# Side-chain substitutions in a minibinder against a bacterial protein tyrosine phosphatase

The starting design was an 82-residue minibinder that rested its second and third helices against a bacterial protein tyrosine phosphatase.

Target sequence: MSYRNILFICHANTSRSIIAEALLKKMIAERALHDHLSVESGGIAAYARDGALVSMDARLVLRDEGIHIAPESVSTDLKRNRHMVADADLILAMTQEQVRMIRDAFPEADGKAVFTLKEFAGGQGDIEDPAGRDEDFFAACRDEIKRCLEQAIERLAPR

Starting sequence: SRLERQIAGLKALGEAILALGKPNEELERKFTAQAREIVIEYGDKENRSRFRKALAAFKATGDFEAHFEAIMKIVERIRRAN

Here is the predicted structure of the unmutated complex.
């Protein structure tokens, strides 16, 4: 396999990248790929911090998928955890802005595969930040991420 | 019930925070986190909407006494529905 260590990134690591990480972990488990693939997530914005609680809405939309995020689950600030970027083989952002941010501020990403999730899934565009939006918007965001991951897993699984 | 014990614990924590007579961000975060677990476990869509509004108001004002009152109204609505 060309990829082993997958890192999802978004601004704060409380919603989009949490949803992506959890859904892909479930897909990996369903396919018995956990010996081949490792998944983590983190935030890259200036305001990202270690220890922020995962969004209530992210937990609710994942619960609808049968995934139970622990109440104590918290965000990771990649600016303070650069080893996670250094260890990644594939970095999947939610937006083109985040691709530019990691390229500009993280020399640990130099020479690594960095894409938006939509690009990696064979599409284009950004996954919009659901923060401050209603529950229907969060569910639509989860569904878009899930569709992208259904395509992406085909590139990650062994032939 | 477990819900009733969680609400009683939440109320006791909120009262203890008010008794400090000064802000304590760690305890205020703990109070809000405990309330959030009640809302996730037992709340309906309207309870969650009210909770989001309470969080926004608290973030804007920093007024914990108002926050405590708003949160206790929400969890009491949840208790009555369960």
């Amino acid at each position: 396999m060309s990829y082993r260590n997958i890192l999802f990134i978004c601004h704060a690591n409380t919603s989009r990248s949490i949803i992506a990480e959890a859904l892909l972990k479930k897909m990996i488990a369903e396919r018995a790929l956990h010996d081949h693939l490792s998944v983590e997530s983190g935030g890259i914005a200036a305001y990202a911090r270690d220890g922020a609680l995962v969004s209530m809405d992210a937990r609710l939309v994942l619960r609808d998928e049968g995934i139970h995020i622990a109440p104590e689950s918290v965000s990771t600030d990649l600016k303070r955890n650069r080893h996670m970027v250094a260890d990644a083989d594939l970095i999947l952002a939610m937006t083109q802005e985040q691709v530019r941010m990691i390229r500009d501020a993280f020399p640990e990403a130099d020479g690594k595969a960095v894409f938006t999730l939509k690009e990696f899934a064979g599409g284009q565009g950004d996954i919009e930040d659901p923060a401050g939006r209603d529950e229907d918007f969060f569910a639509a965001c989860r569904d878009e991420i899930k569709r992208c991951l259904e395509q992406a897993i085909e590139r990650l699984a062994p032939r | 019930s477990r819900l009733e014990r969680q609400i009683a614990g939440l109320k006791a924590l909120g009262e203890a925070i008010l008794a400090l007579g000064k802000p304590n961000e760690e305890l205020e975060r703990k109070f809000t986190a405990q309330a959030r677990e009640i809302v996730i476990e037992y709340g309906d869509k309207e309870n969650r909407s009210r909770f989001r509004k309470a969080l926004a108001a608290f973030k804007a004002t920093g007024d914990f006494e108002a926050h405590f009152e708003a949160i206790m109204k929400i969890v009491e609505r949840i208790r009555r529905a369960n």

From helix 2, the binder's Arg36, Glu37 and Ile40 met a stretch of the target that included Leu53, Met56, Arg59 and Arg63. From helix 3, Phe51 lay against the target's Met56, Arg48 formed a salt bridge with Glu135, and Arg52 paired with Asp57 and Glu135.

All structures and binding outcomes described here came from computation, and none from experiment. Each mutant was made from, and compared with, the best design so far, termed the reference. Substitutions always refer to the binder.

## 1. p.Ser49Glu

Ser49, in helix 3, had no persistent contact with the target. Glutamate was predicted to leave binding essentially unchanged and was not retained. It too made no contact, which probably explained the tolerance, although the binder's Arg52 stopped packing against the target's Glu135.

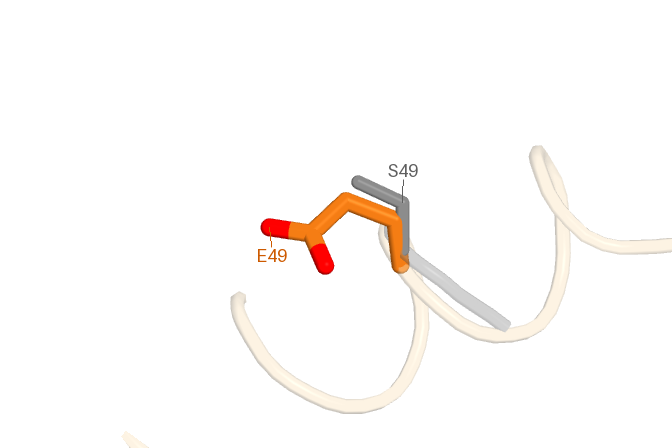
The site of p.Ser49Glu, with no target residue near enough to draw; close-ups show old side chains in gray, new ones in orange and target residues in blue. Each close-up shows one of several predicted models, with close polar atoms joined by dashes; the text follows the consensus of the predictions, so the two can differ.

## 2. p.Ile40Lys and p.Lys45Tyr

Ile40 packed against the target's Met56 and made a backbone hydrogen bond to Arg63, while Lys45 only grazed Glu135 and Asp136. The pair was predicted to impair binding severely and was discarded. No reliable complex emerged. Lysine at position 40 may have brought unwelcome positive charge near the target's arginines, but its effect could not be separated from the tyrosine's.

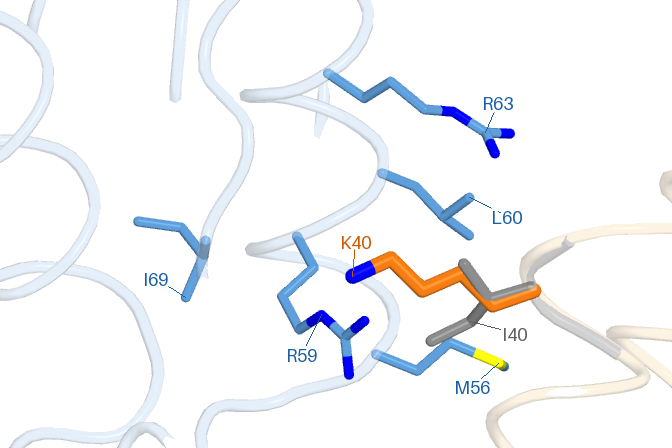
p.Ile40Lys, superposed on the reference pose, beside target Met56, Arg59, Leu60 and Arg63.

## 3. p.Ile40Val and p.Arg48Glu

Ile40, against the target's Met56, was shortened, and the charge of Arg48 was reversed. That arginine had rested on the target's Leu60 and paired with Glu135, despite lying near the like-charged Arg63. Binding was predicted to be greatly impaired, and the reference stood. The binder could not be placed with confidence. Repulsion from Glu135 and reduced nonpolar packing were both plausible causes.

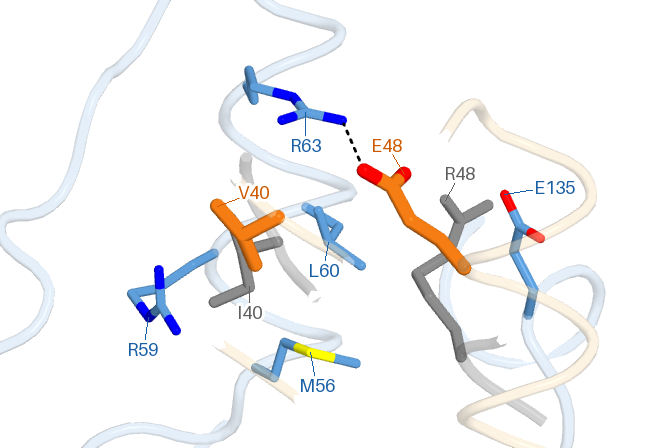
p.Ile40Val and p.Arg48Glu with target Met56, Arg59, Leu60, Arg63 and Glu135.

## 4. p.Val39Ile and p.Arg48Val

Val39 merely brushed the target's Met56, whereas Arg48 engaged Leu60 and Glu135. This mutant was predicted to impair binding sharply and was dropped. Its pose was uncertain. Valine has neither the reach nor the charge for a salt bridge, a likely explanation, though the bulkier Ile39 may have contributed.

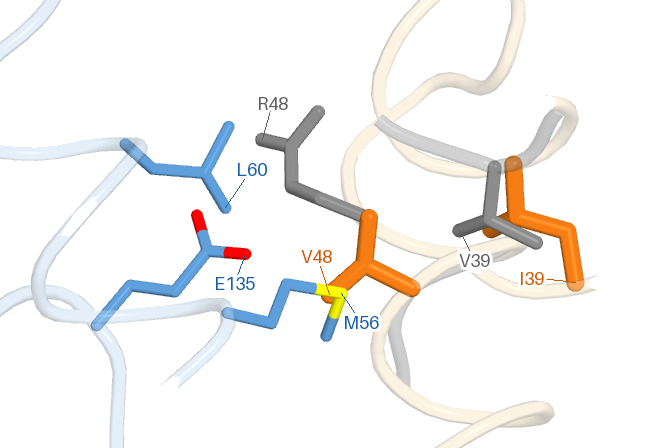
p.Val39Ile and p.Arg48Val, superposed on the reference pose, with target Met56, Leu60 and Glu135.

## 5. p.Gly43Ala

Gly43 lay in the loop between helices 2 and 3, without steady target contact. Alanine was predicted to improve binding, and this mutant became the reference. Ala43 also stayed clear of the target, but the binder's Ile40 gained packing against the target's Arg59. Because alanine restricts the backbone more than glycine, it may have steadied the loop and the adjoining helix.

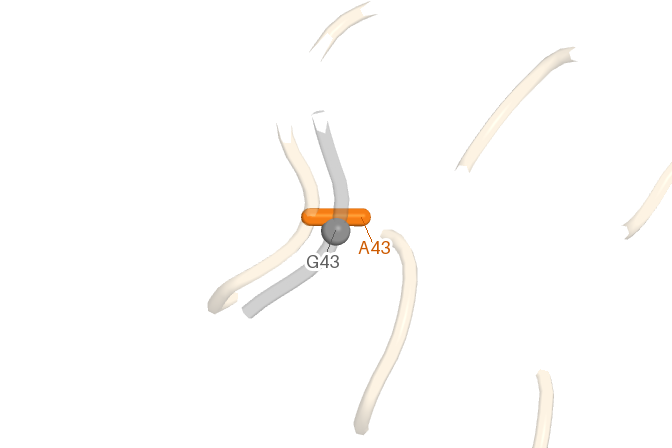
The site of p.Gly43Ala, with no target residue near enough to draw.

## 6. p.Glu37Gln

Glu37 formed a salt bridge with the target's Arg59 and lay against Pro71. Its neutral counterpart was predicted to impair binding severely and was rejected. No dependable pose was found. Glutamine nearly preserves glutamate's shape, so the lost charge probably mattered in this background.

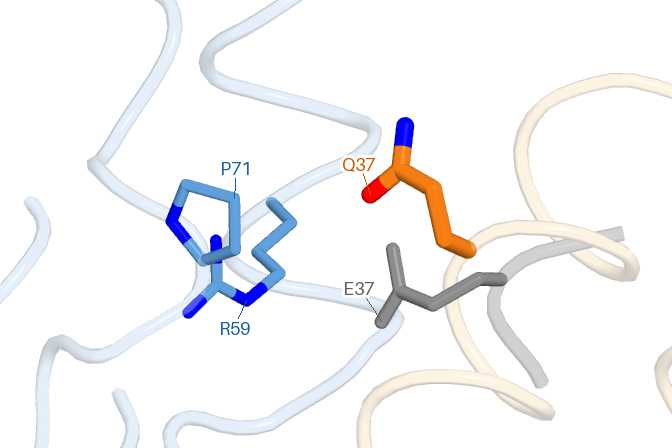
p.Glu37Gln beside target Arg59 and Pro71.

## 7. p.Glu37Gln and p.Lys53Asp

The same substitution, facing the target's Arg59 and Pro71, was combined with one at the binder's Lys53, which had no lasting target contact. A large impairment of binding was again predicted, and neither was kept. The placement remained unreliable. Gln37 alone had done as much, so little could be learned about Asp53 except that it provided no rescue.

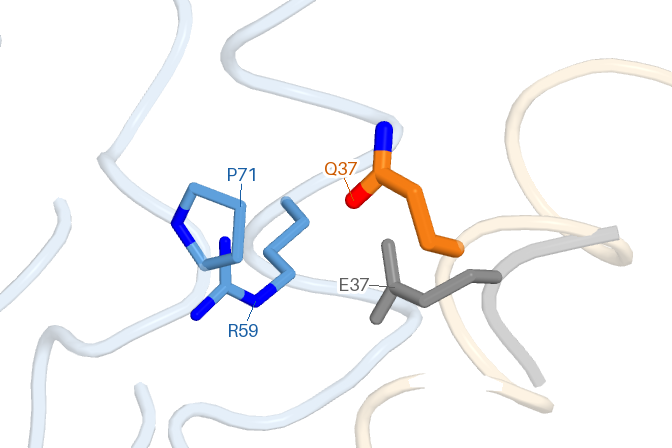
p.Glu37Gln in the double mutant, with target Arg59 and Pro71.

## 8. p.Lys45His and p.Arg48Trp

Lys45 skirted the target's Glu135 and Asp136, and Arg48 contacted Leu60 and Glu135. The pair was predicted to impair binding greatly, leaving the reference in place. No credible complex was obtained. Tryptophan offers ample nonpolar surface but cannot form a salt bridge, and both substitutions withdrew positive charge from an acidic patch, so either could have contributed.

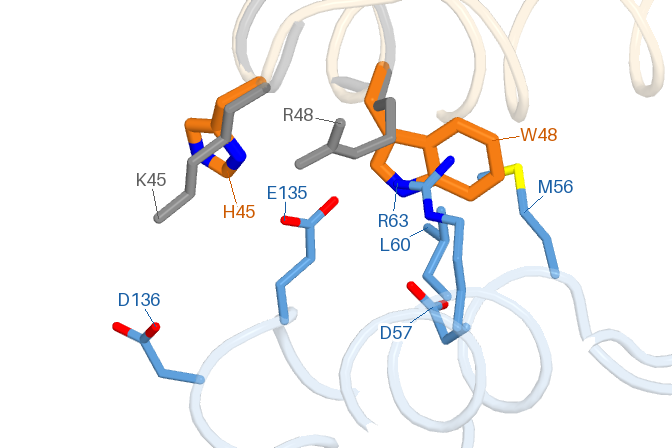
p.Lys45His and p.Arg48Trp, superposed on the reference pose, with target Met56, Asp57, Leu60, Glu135 and Asp136.

## 9. p.Arg36His

Arg36 packed against the target's Leu53 and Met56 and hydrogen-bonded to the Val54 backbone, but sat near the positive Arg59. Histidine was predicted to improve binding and was carried forward with Ala43.

His36 kept only the Met56 contact, while the binder's Arg29, Thr32 and Ala33 settled against the target's Leu53. The Glu37 salt bridge to Arg59 disappeared, and the binder's Arg48 no longer lay close to Arg63. A smaller, largely neutral side chain probably relieved repulsion and let helix 2 sit more closely, outweighing the lost polar bonds.

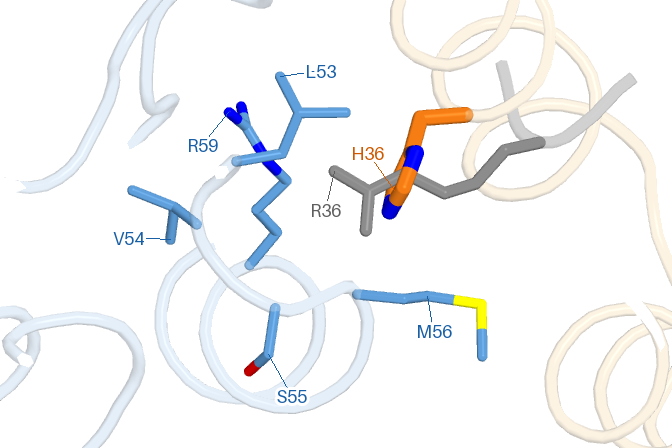
p.Arg36His with target Leu53, Val54, Ser55, Met56 and Arg59.

## 10. p.Ile40Gln

Ile40 now packed against the target's Met56, Arg59 and Leu60 and retained its backbone hydrogen bond to Arg63. Glutamine was predicted to impair binding drastically and was not adopted. The model gave no trustworthy pose. This single substitution suggested that the site, lined by methionine, leucine and the aliphatic stem of arginine, accommodated a polar amide poorly.

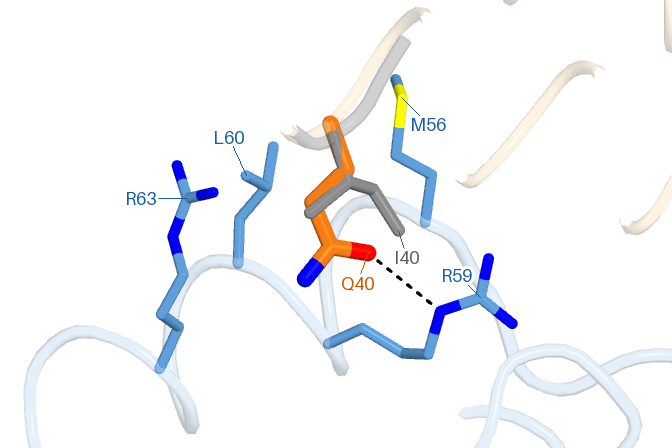
p.Ile40Gln among target Met56, Arg59, Leu60 and Arg63.

## 11. p.Glu37Tyr and p.Ile40Val

Glu37 now contacted only the target's Pro71, while Ile40 lay among Met56, Arg59, Leu60 and Arg63. Together the substitutions were predicted to impair binding, though less than the preceding one, and were set aside.

Tyr37 still rested on Pro71, and the binder's His36 gained contact with Arg59. Val40 packed against Arg59 and Arg63 but lost Met56 and Leu60. Valine, one carbon shorter, probably underfilled the site, although tyrosine's share in the outcome was unresolved.

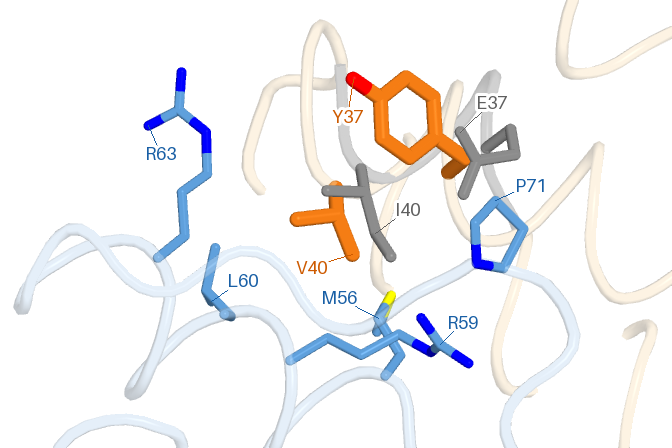
p.Glu37Tyr and p.Ile40Val with target Met56, Arg59, Leu60, Arg63 and Pro71.

## 12. p.Glu37Asp and p.Arg48Glu

Glu37 lay against the target's Pro71, and Arg48 against Met56 and Leu60 while pairing with Glu135. Predicted binding was severely impaired, so the reference was unchanged. The complex could not be modelled confidently. As in mutant 3, Glu48 may have repelled Glu135, but the shorter Asp37 could also have cost packing.

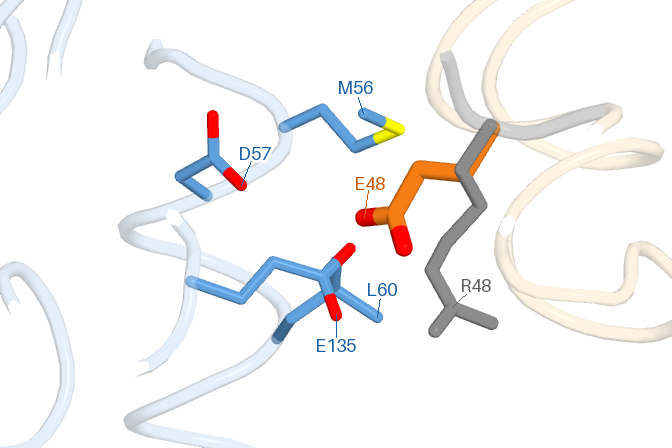
p.Arg48Glu, superposed on the reference pose, with target Met56, Asp57, Leu60 and Glu135.

## 13. p.His36Met and p.Ser49Glu

His36 packed against the target's Met56, and Ser49 still lacked a steady partner. The combination was predicted to improve binding and became the reference.

Met36 contacted both Met56 and Arg59, and the binder's Val39 now packed against Met56 too. Flexible, nonpolar methionine plausibly fitted this surface better than a histidine ring. Glu49 made no contact and had been neutral in mutant 1, which pointed to Met36, although methionine was never tested alone.

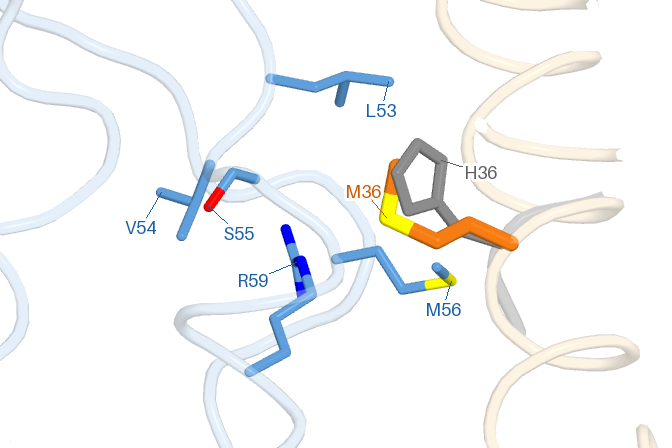
p.His36Met with target Leu53, Val54, Ser55, Met56 and Arg59.

## 14. p.Glu41His

Glu41, in helix 2, only grazed the target's Arg63. Histidine was predicted to make little difference to binding and was not retained. Its contact with Arg63 was equally marginal, suggesting that the acid had contributed little.

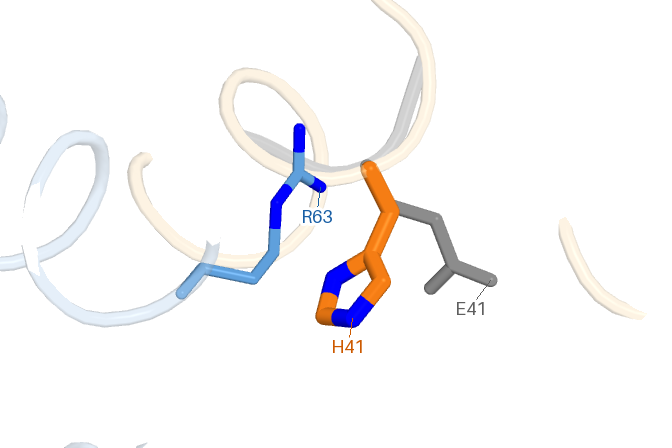
p.Glu41His beside target Arg63.

## 15. p.Glu41Gln

Glu41, with its glancing contact to the target's Arg63, was next replaced by glutamine. Predicted binding stayed about the same, and the reference was kept. Gln41 had no steady target contact, consistent with a peripheral position.

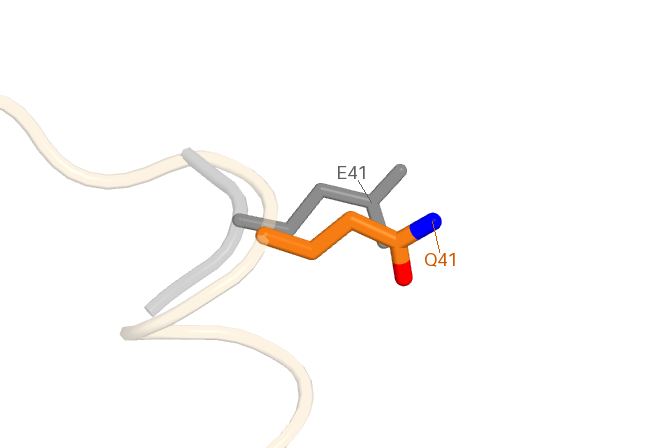
The site of p.Glu41Gln, with no target residue near enough to draw.

## The final design and the target's preferences

The best design was mutant 13, which differed from the start by p.Arg36Met, p.Gly43Ala and p.Ser49Glu. It was predicted to improve binding greatly over the starting design, and its interface was modelled with confidence.

Final sequence: SRLERQIAGLKALGEAILALGKPNEELERKFTAQAMEIVIEYADKENRERFRKALAAFKATGDFEAHFEAIMKIVERIRRAN

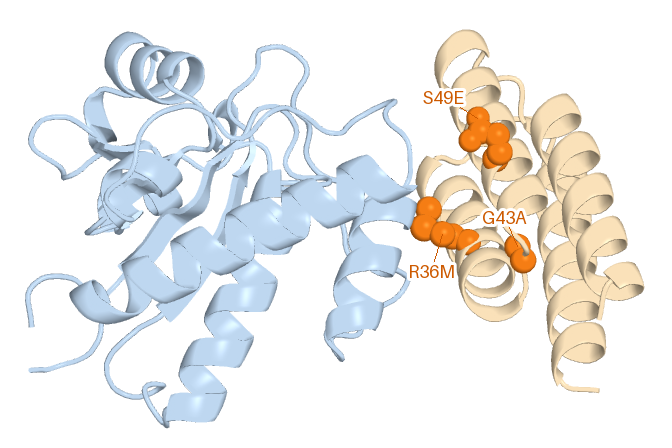
The final complex, with the target in pale blue, the binder in pale orange and side chains that differ from the start as orange spheres.

The predictions favored a nonpolar center around the target's Met56, covered by binder positions 36, 39, 40 and 51. Position 40 did best with isoleucine, and position 36 with an uncharged side chain, methionine in the best design. Beside this center, the binder's Arg48 and Arg52 combined packing on Met56 with salt bridges to the target's Glu135 and, for Arg52, Asp57. Along helix 2, Arg29, Thr32 and Ala33 covered the target's Leu53, and Glu25 paired with the target's Arg49.

Glutamate remained the preferred residue at position 37, against the target's Pro71, even though its salt bridge had gone. Alanine was favored over glycine at loop position 43, while positions 41 and 49 tolerated the substitutions tried. The predictions argued against positive charge at position 36, near the target's Arg59, and against polar or shorter side chains at position 40. They also disfavored every mutant that replaced the binder's Arg48, although that residue was never changed alone.